# Replacements in a minibinder against 4-hydroxy-4-methyl-2-oxoglutarate aldolase

Target, 4-hydroxy-4-methyl-2-oxoglutarate aldolase from Scenedesmaceae: MPQTADLCDEYIGDIASYVAGDKSVAVLPGVFKCYGGNRSFSGPAFTVRCHECNTLVRRALEGPGEGRVLVVAGGGAMRCALIGDALGELGVRNGWKGIVVDGPIRDSQAMSSMQLGVKALGTCPLKSDKEAADQGQQQVAVQVQGVTVSPGDWVYADWDGILVSKKQLK

Starting design, a 65-residue minibinder: MKYKKWYEEYQAAYRELFKLYASGKITFEEYVKRFKEIEEYFDKFSDEREAFWEEFEEEYERRRR

Predicted structure:
């Protein structure tokens, strides 16, 4: 996978070009931290929108990843973890390239040794609510830190950040 | 594995649908429509889904030790 900084140089340019452009390649704010064993990862997005309920996150990971990146739009809520080690391992088993969580994870030590990309806002040891009335939606356009991520958008993540592109880059 | 066959059918349904989309044989709109139809079908098997998850989680915990 090309480095995200190099992709920015090639497809965007500088901040003035980014602000003026159409955001066909978008840069997520630098608030995500690396938790997975794979620090660089990329693939088409599979999106989940949810609020403090990980039922649909589990449902997505139960399916075949096919080299996709799961994008969990948790709204930036920090009160409970949306993914822990068992779900991370399920993602590895089912061929997911990585998971981007707009919210916290737990079991970060176990996650750090998995062959999986994991980007998240932080950690929280408290698990999410399985009985929420609104479980969310899968495979819809979502908002992640002010950036729209649609199903099938290409995600590129490494040590420096996360890019979302309407087309496969490179 | 008591529910392994259910799980394999679940995986196969989504995998075949994604292949059609990824190869360009169906549009994304049609992919989303069929994705929802598969979800509705497998929602009938909530007991099997939970049983599979419990078995997976137990296996994971044994290996983690």
């Amino acid at each position: 996978m090309p480095q995200t900084a190099d992709l920015c140089d090639e497809y965007i340019g500088d901040i003035a070009s980014y602000v003026a452009g159409d955001k066909s390649v978008a840069v997520l704010p630098g608030v995500f931290k690396c938790y997975g064993g794979n620090r660089s990862f990329s693939g088409p997005a599979f999106t989940v929108r949810c609020h403090e309920c990980n039922t649909l996150v589990r449902r997505a990971l139960e399916g075949p990843g096919e080299g996709r990146v799961l994008v969990v739009a948790g709204g930036g809520a920090m009160r409970c973890a949306l993914i822990g080690d068992a779900l991370g391992e399920l993602g590895v088993r089912n061929g997911w390239k990585g998971i981007v969580v707009d919210g916290p994870i737990r079991d970060s030590q176990a996650m750090s040794s998995m062959q999986l990309g994991v980007k998240a806002l932080g950690t929280c040891p408290l698990k999410s609510d399985k009985e929420a009335a609104d479980q969310g939606q899968q495979q819809v356009a979502v908002q992640v830190q002010g950036v729209t991520v649609s199903p099938g958008d290409w995600v590129y993540a490494d040590w420096d950040g996360i890019l979302v592109s309407k087309k496969q880059l490179k | 594995m008591k529910y392994k066959k259910w799980y394999e059918e679940y995986q196969a349904a989504y995998r075949e649908l994604f292949k059609l989309y990824a190869s360009g044989k169906i549009t994304f709109e049609e992919y989303v429509k069929r994705f929802k139809e598969i979800e509705e079908y497998f929602d009938k098997f909530s007991d099997e889904r939970e049983a599979f998850w419990e078995e997976f989680e137990e296996e994971y915990e044994r290996r983690r030790r």

The binder covers the site with three helices. Helix 1 follows the target from Arg59 and Glu62 into the loop bearing Pro64, Glu66 and Arg68. Helix 2 meets target Phe46, Arg59, Gln138, Gln139 and Pro151. Helix 3 lies against target Arg58 and a helical surface where nonpolar Ala86, Leu87 and Leu90 sit among charged Asp85, Glu89 and Arg93.

All structures and outcomes here are computed, not measured, with each effect judged at the predicted interface. Each mutant is made from and compared with the reference, the best design up to that point.

1. R63K, in helix 3, leaves predicted binding about the same. Binder Arg63 forms a salt bridge with target Glu89, whereas lysine keeps the charge but finds no lasting partner. The bridge therefore seems to contribute little, and the starting design remains the reference.

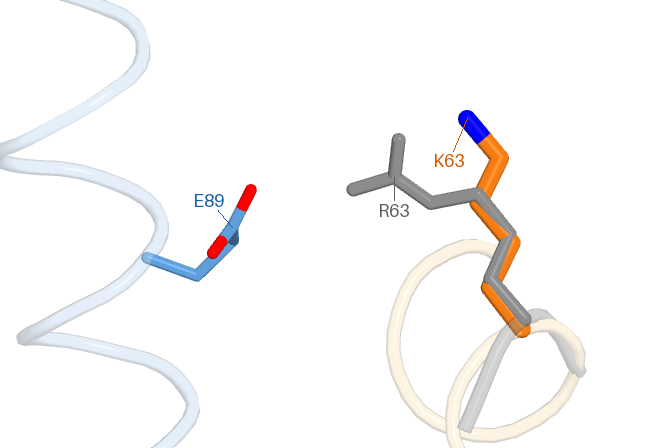
R63K beside target Glu89, with the old side chain in gray, the new one in orange and the target residue in blue. In every panel, a dashed line is a polar contact in that particular model; a bond that most other predictions lack is treated as absent in the text.

2. The helix 2 mutant V32L is predicted to bind more tightly. Valine only grazes target Gln139, while the longer leucine rests against both Gln139 and Pro151, probably filling space that valine cannot reach. Elsewhere, binder Phe28, Phe52 and Phe56 gain contact with target Gly152, Leu90 and Ala86, respectively. Binder Tyr7 loses its hydrogen bond to the target Glu62 backbone, and binder Arg15 its packing against target Glu66. V32L is carried forward.

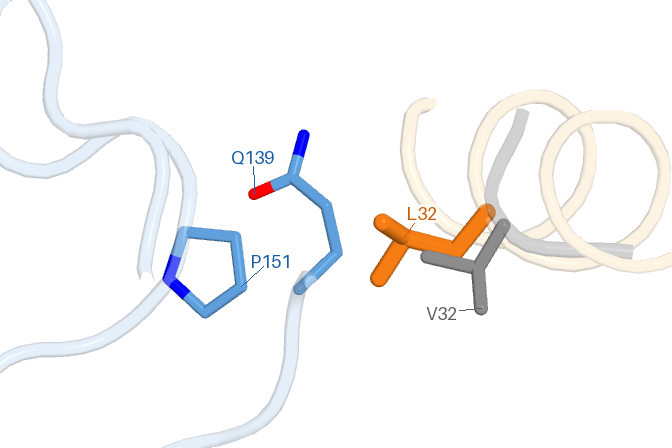
V32L with target Gln139 and Pro151.

3. With F35K, in helix 2, the design is predicted to bind much more weakly. The phenylalanine ring nestles among target Phe46, Gln138 and Gln139. The mutant cannot be placed reliably on the target, so its contacts are unknown, but a flexible, charged chain is plausibly a poor substitute for a ring at this partly aromatic patch. Phe35 stays.

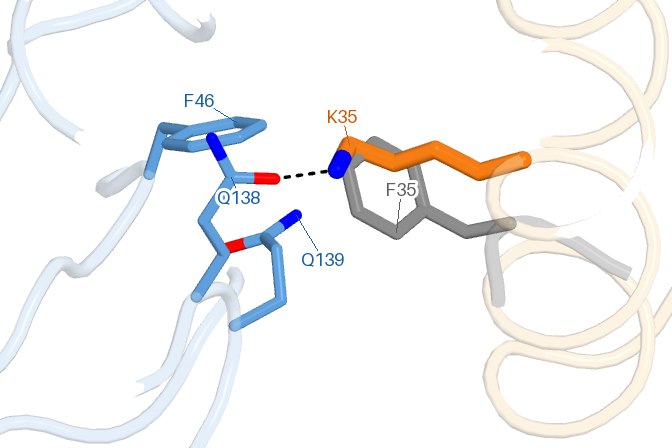
F35K with target Phe46, Gln138 and Gln139.

4. Y31E, in helix 2, makes no appreciable difference to predicted binding. Tyrosine hydrogen-bonds to target Arg68, but glutamate settles on no target residue despite its complementary charge. A salt bridge gained between binder Glu39 and target Arg59 may compensate, although binder Tyr10 loses its hydrogen bond to the Arg59 backbone and binder Phe56 leaves target Ala86. The reference is unchanged.

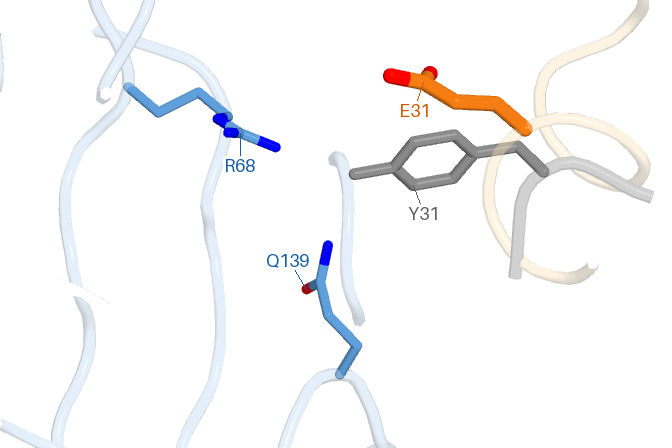
Y31E with target Arg68 and Gln139.

5. At the same position, Y31W is predicted to bind far more weakly. Tryptophan gives up the hydrogen bond to target Arg68 and leans on target Gln139. The changes elsewhere closely resemble those of Y31E, so the lost bonds alone do not explain the drop. The bulkier ring may be hard to accommodate here, and Tyr31 is retained.

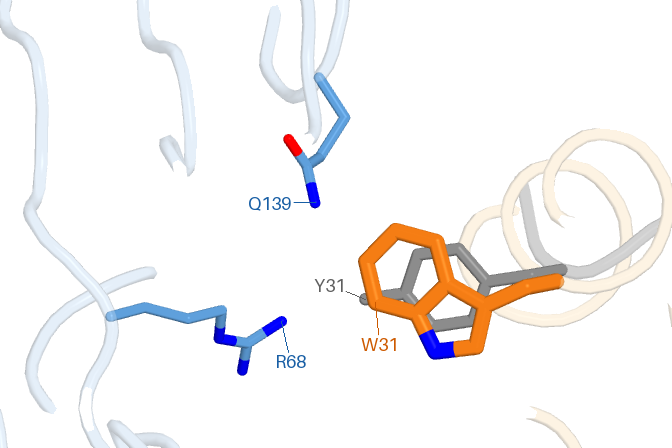
Y31W with target Arg68 and Gln139.

6. F18R, in helix 1, gives a mutant predicted to bind more weakly. Like phenylalanine, arginine lies against target Glu66 and Arg68. It adds a salt bridge with Glu66 but also brings its positive charge close to Arg68. That repulsion, or the loss of the ring, may outweigh the new bridge, and the replacement is dropped.

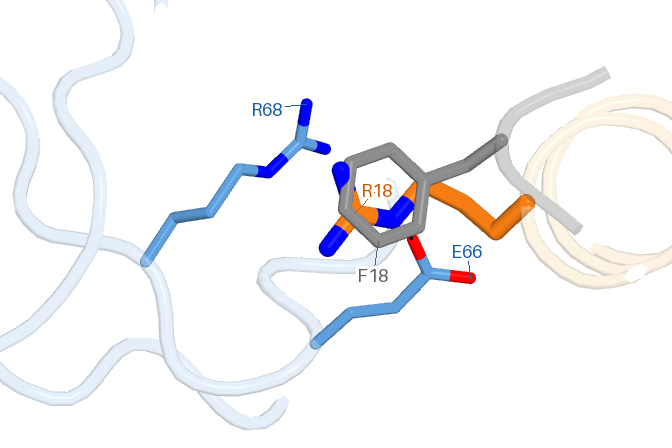
F18R with target Glu66 and Arg68.

7. The helix 3 mutant W53F is predicted to bind about as tightly as the reference. Tryptophan covers target Arg58, Ala86, Leu87 and Leu90, and phenylalanine keeps all but Ala86. Binder Tyr7 also regains its hydrogen bond to the target Glu62 backbone, and binder Glu39 gains one to target Gln138. A smaller ring appears sufficient, but Trp53 remains in the reference.

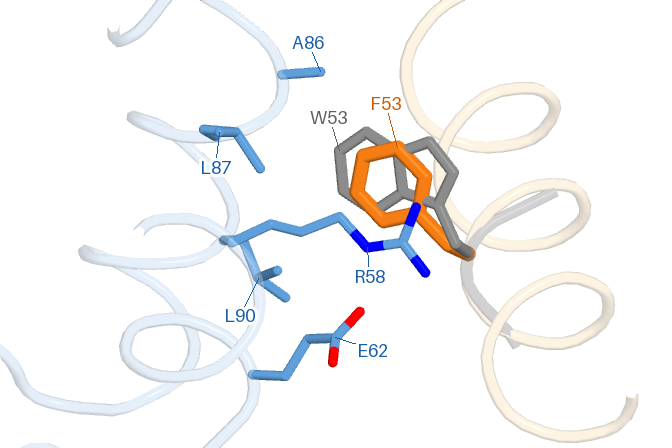
W53F with target Arg58, Glu62, Ala86, Leu87 and Leu90.

8. With W53T, the design is predicted to bind much more weakly. Threonine still touches target Arg58 and adds a hydrogen bond to target Glu62, but it no longer reaches Ala86, Leu87 or Leu90. Binder Glu50 also loses its salt bridge with Arg58. Set beside W53F, this suggests that the nonpolar patch needs a large hydrophobic side chain, for which a hydrogen bond is no substitute. Trp53 is kept.

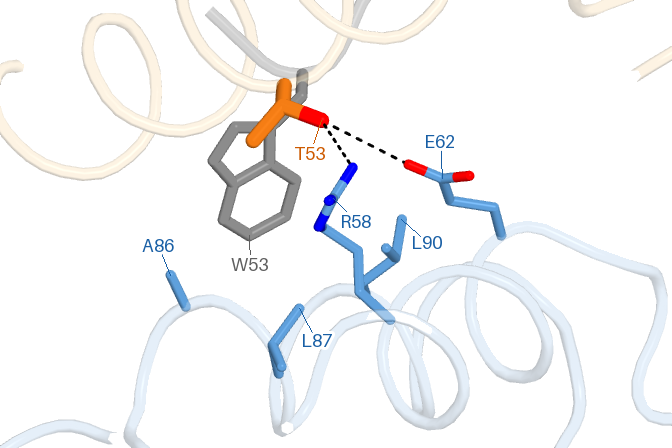
W53T with target Arg58, Glu62, Ala86, Leu87 and Leu90.

9. Predicted binding is essentially unchanged by E59D, in helix 3. Neither glutamate nor the shorter aspartate holds a persistent contact with the target, and binder Phe56 loses touch with target Ala86 at no evident cost. The reference keeps Glu59.

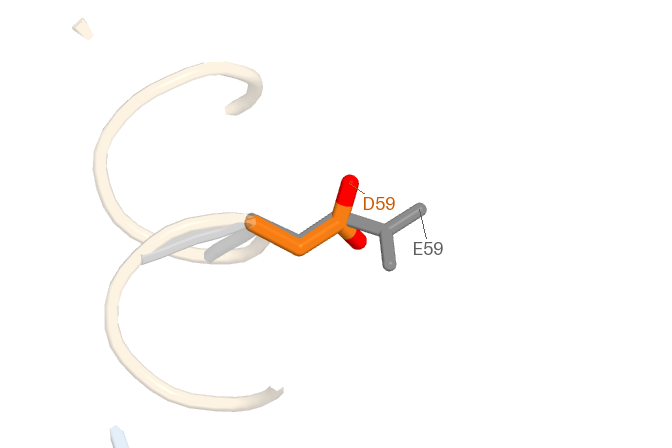
E59D, with no target residue near enough to be drawn.

10. E50Y, also in helix 3, is predicted to bind more weakly. Glutamate forms a salt bridge with target Arg58, while neutral tyrosine makes no stable contact. Losing the charge pair is the likely cause, even though binder Tyr7 recovers its hydrogen bond to the target Glu62 backbone. Glu50 stays.

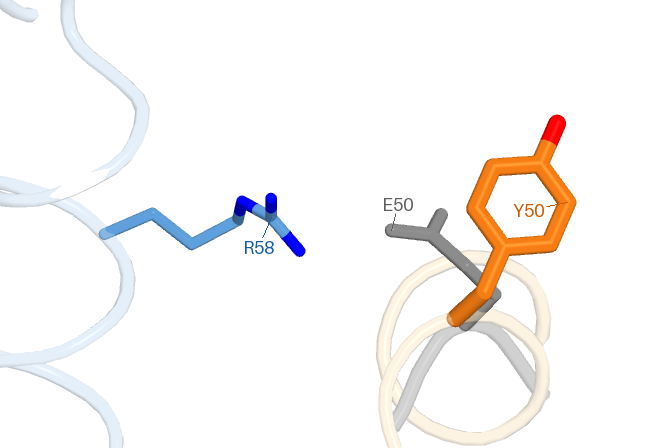
E50Y with target Arg58.

11. The replacement F52L, in helix 3, yields a design predicted to bind more weakly. Phenylalanine reaches target Leu90 and the smaller leucine does not, which probably leaves the nonpolar patch less well covered. Contacts also shift elsewhere: helix 1 gains some with target Pro44, Glu62 and Glu66, while binder Phe28 and Arg49 lose their packing against target Gly152 and Arg59, respectively. Phe52 is retained.

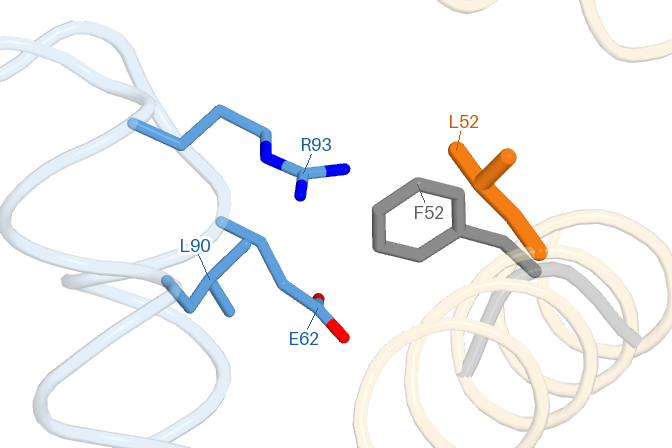
F52L with target Glu62, Leu90 and Arg93.

12. F18Y, in helix 1, is predicted to bind more tightly. Tyrosine lies against target Glu66 and Arg68 just as phenylalanine does, so its own contacts do not explain the gain. A ring with an uncharged hydroxyl may suit this polar loop without the repulsion that arginine brings. Hydrogen bonds gained from binder Tyr7 to the target Glu62 backbone and from binder Glu39 to target Gln138 may also help. The reference now carries V32L and F18Y.

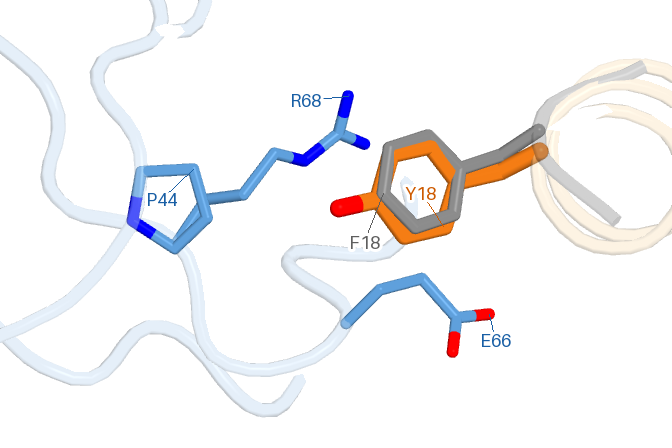
F18Y with target Pro44, Glu66 and Arg68.

13. With F28M, in helix 2, the design is predicted to bind more tightly. Phenylalanine touches target Pro151 and Gly152, whereas methionine keeps only Pro151. Over in helix 3, a salt bridge appears between binder Glu59 and target Arg93. The flexible methionine may fit the proline ring better, but the local contacts do not establish a cause. F28M joins the reference.

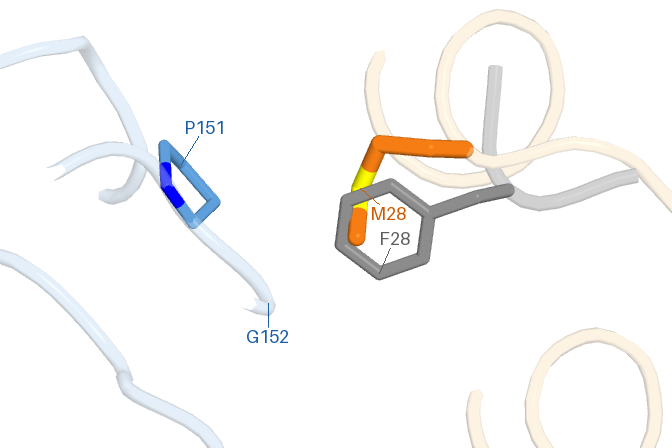
F28M with target Pro151 and Gly152.

14. E59D, repeated on this reference, again leaves predicted binding about the same. This time binder Glu59 has a salt bridge with target Arg93, which the shorter aspartate fails to maintain, and binder Phe56 again leaves target Ala86. The bridge appears dispensable, making it a doubtful explanation for the gain with F28M. The replacement is not adopted.

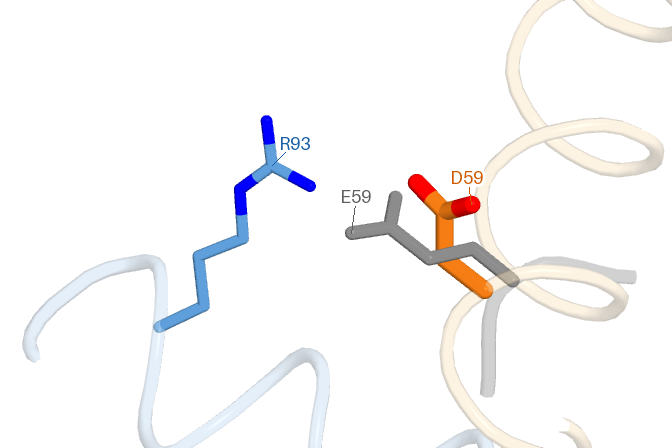
E59D with target Arg93.

15. The helix 1 mutant Y7I is predicted to bind about as well as the reference. Tyrosine hydrogen-bonds to target Asn94 and the backbone of target Glu62, while isoleucine has no hydroxyl and merely brushes Glu62. These bonds seem to add little net benefit, perhaps because water can satisfy the same groups. Tyr7 remains.

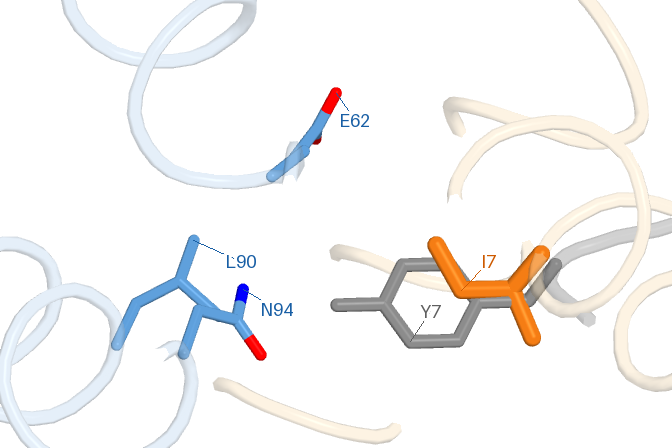
Y7I with target Glu62, Leu90 and Asn94.

16. Y31D, in helix 2, gives a mutant predicted to bind more weakly. In this reference tyrosine hydrogen-bonds to target Arg68 and Gln139, whereas aspartate scarcely reaches Gln139. Binder Phe56 also loses target Ala86. Since glutamate is tolerated in an earlier reference, the cost may reflect aspartate's shorter reach or the added Gln139 bond now at stake. Tyr31 stays.

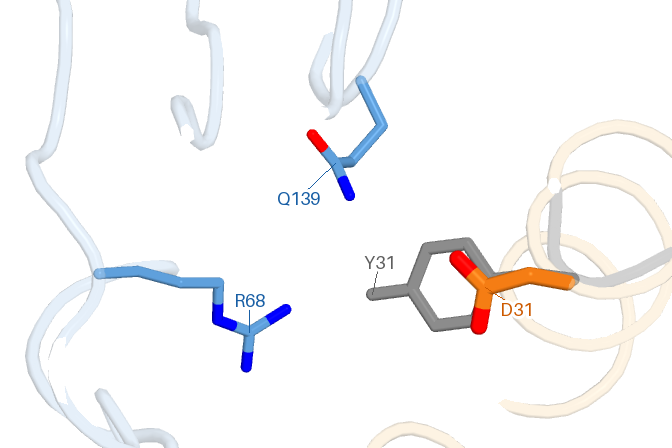
Y31D with target Arg68 and Gln139.

17. Predicted binding holds steady with R63Q, in helix 3. Binder Arg63 now sits near the like charge of target Arg93, and neutral glutamine removes that pairing without engaging the target itself. Any repulsion is apparently minor, and the reference is unchanged.

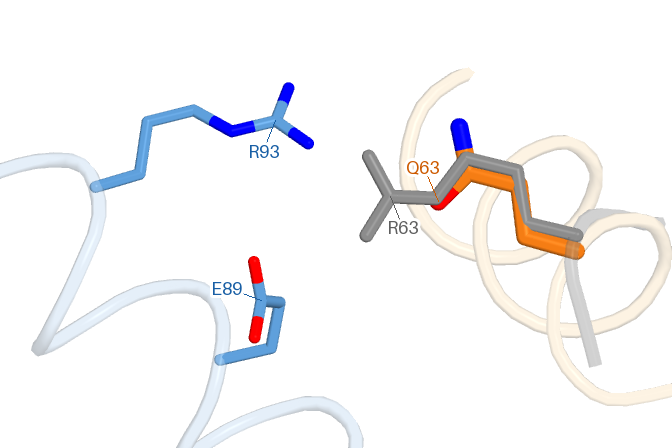
R63Q with target Glu89 and Arg93.

18. D43E, in helix 2, is neutral for predicted binding. Aspartate and glutamate each form a salt bridge with target Arg59, whose long, flexible side chain can probably adapt to either length of acid. Asp43 is kept.

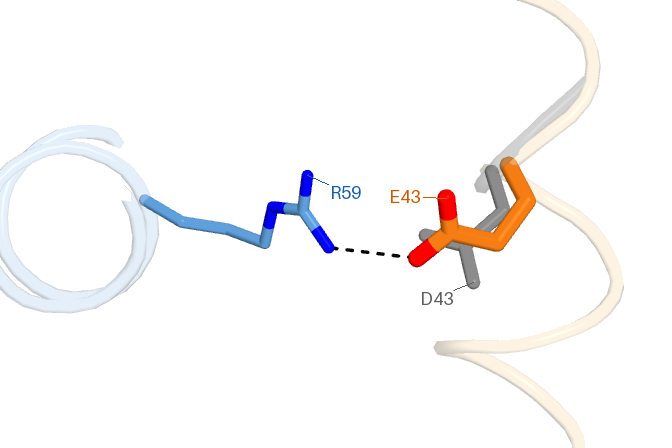
D43E with target Arg59.

19. With Y10R, in helix 1, the design is predicted to bind about as tightly as before. Tyrosine hydrogen-bonds to the backbone of target Arg59 and rests on target Glu62, while arginine hydrogen-bonds to the backbone of both. Binder Asp43 gains packing against Arg59, and binder Gln11 loses it against target Pro64. These exchanges seem to balance, and Tyr10 stays.

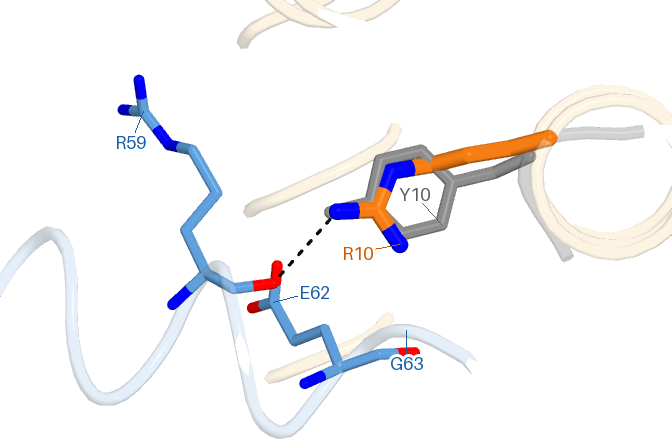
Y10R with target Arg59, Glu62 and Gly63.

The best design combines F18Y, F28M and V32L and is predicted to bind much more tightly than the starting design.

Final design: MKYKKWYEEYQAAYRELYKLYASGKITMEEYLKRFKEIEEYFDKFSDEREAFWEEFEEEYERRRR

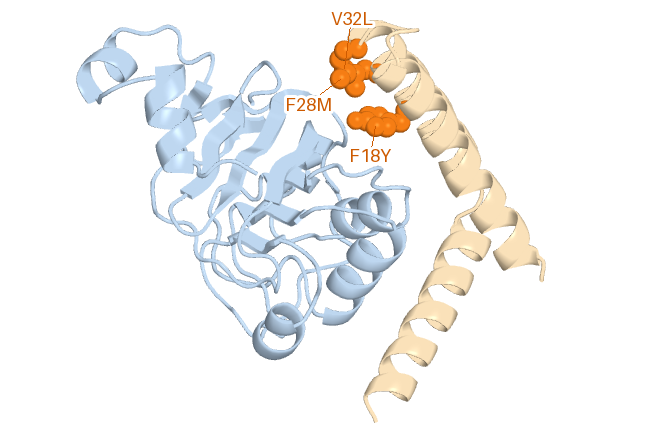
The final complex, with the target in pale blue, the binder in pale orange and the side chains changed by F18Y, F28M and V32L as orange spheres.

Against this target, the predictions favor well-fitted aromatic and nonpolar side chains across all three binder helices. In helix 1, they prefer tyrosine at position 18, against target Glu66 and Arg68. In helix 2, they favor phenylalanine at 35 beside target Phe46, with methionine at 28 and leucine at 32 around target Pro151. In helix 3, they favor phenylalanine at 52 and either tryptophan or phenylalanine at 53, covering the patch around target Leu90.

Among the polar contacts, the predictions support glutamate at binder position 50, facing target Arg58. They accept either acid at 43, facing target Arg59, and tyrosine or glutamate at 31. Binder positions 7, 10, 59 and 63 tolerate the replacements tried. The changes to avoid, according to the predictions, are a positive charge at 18 or 35, tryptophan or aspartate at 31, loss of the acid at 50, and a smaller, nonaromatic side chain at 52 or 53.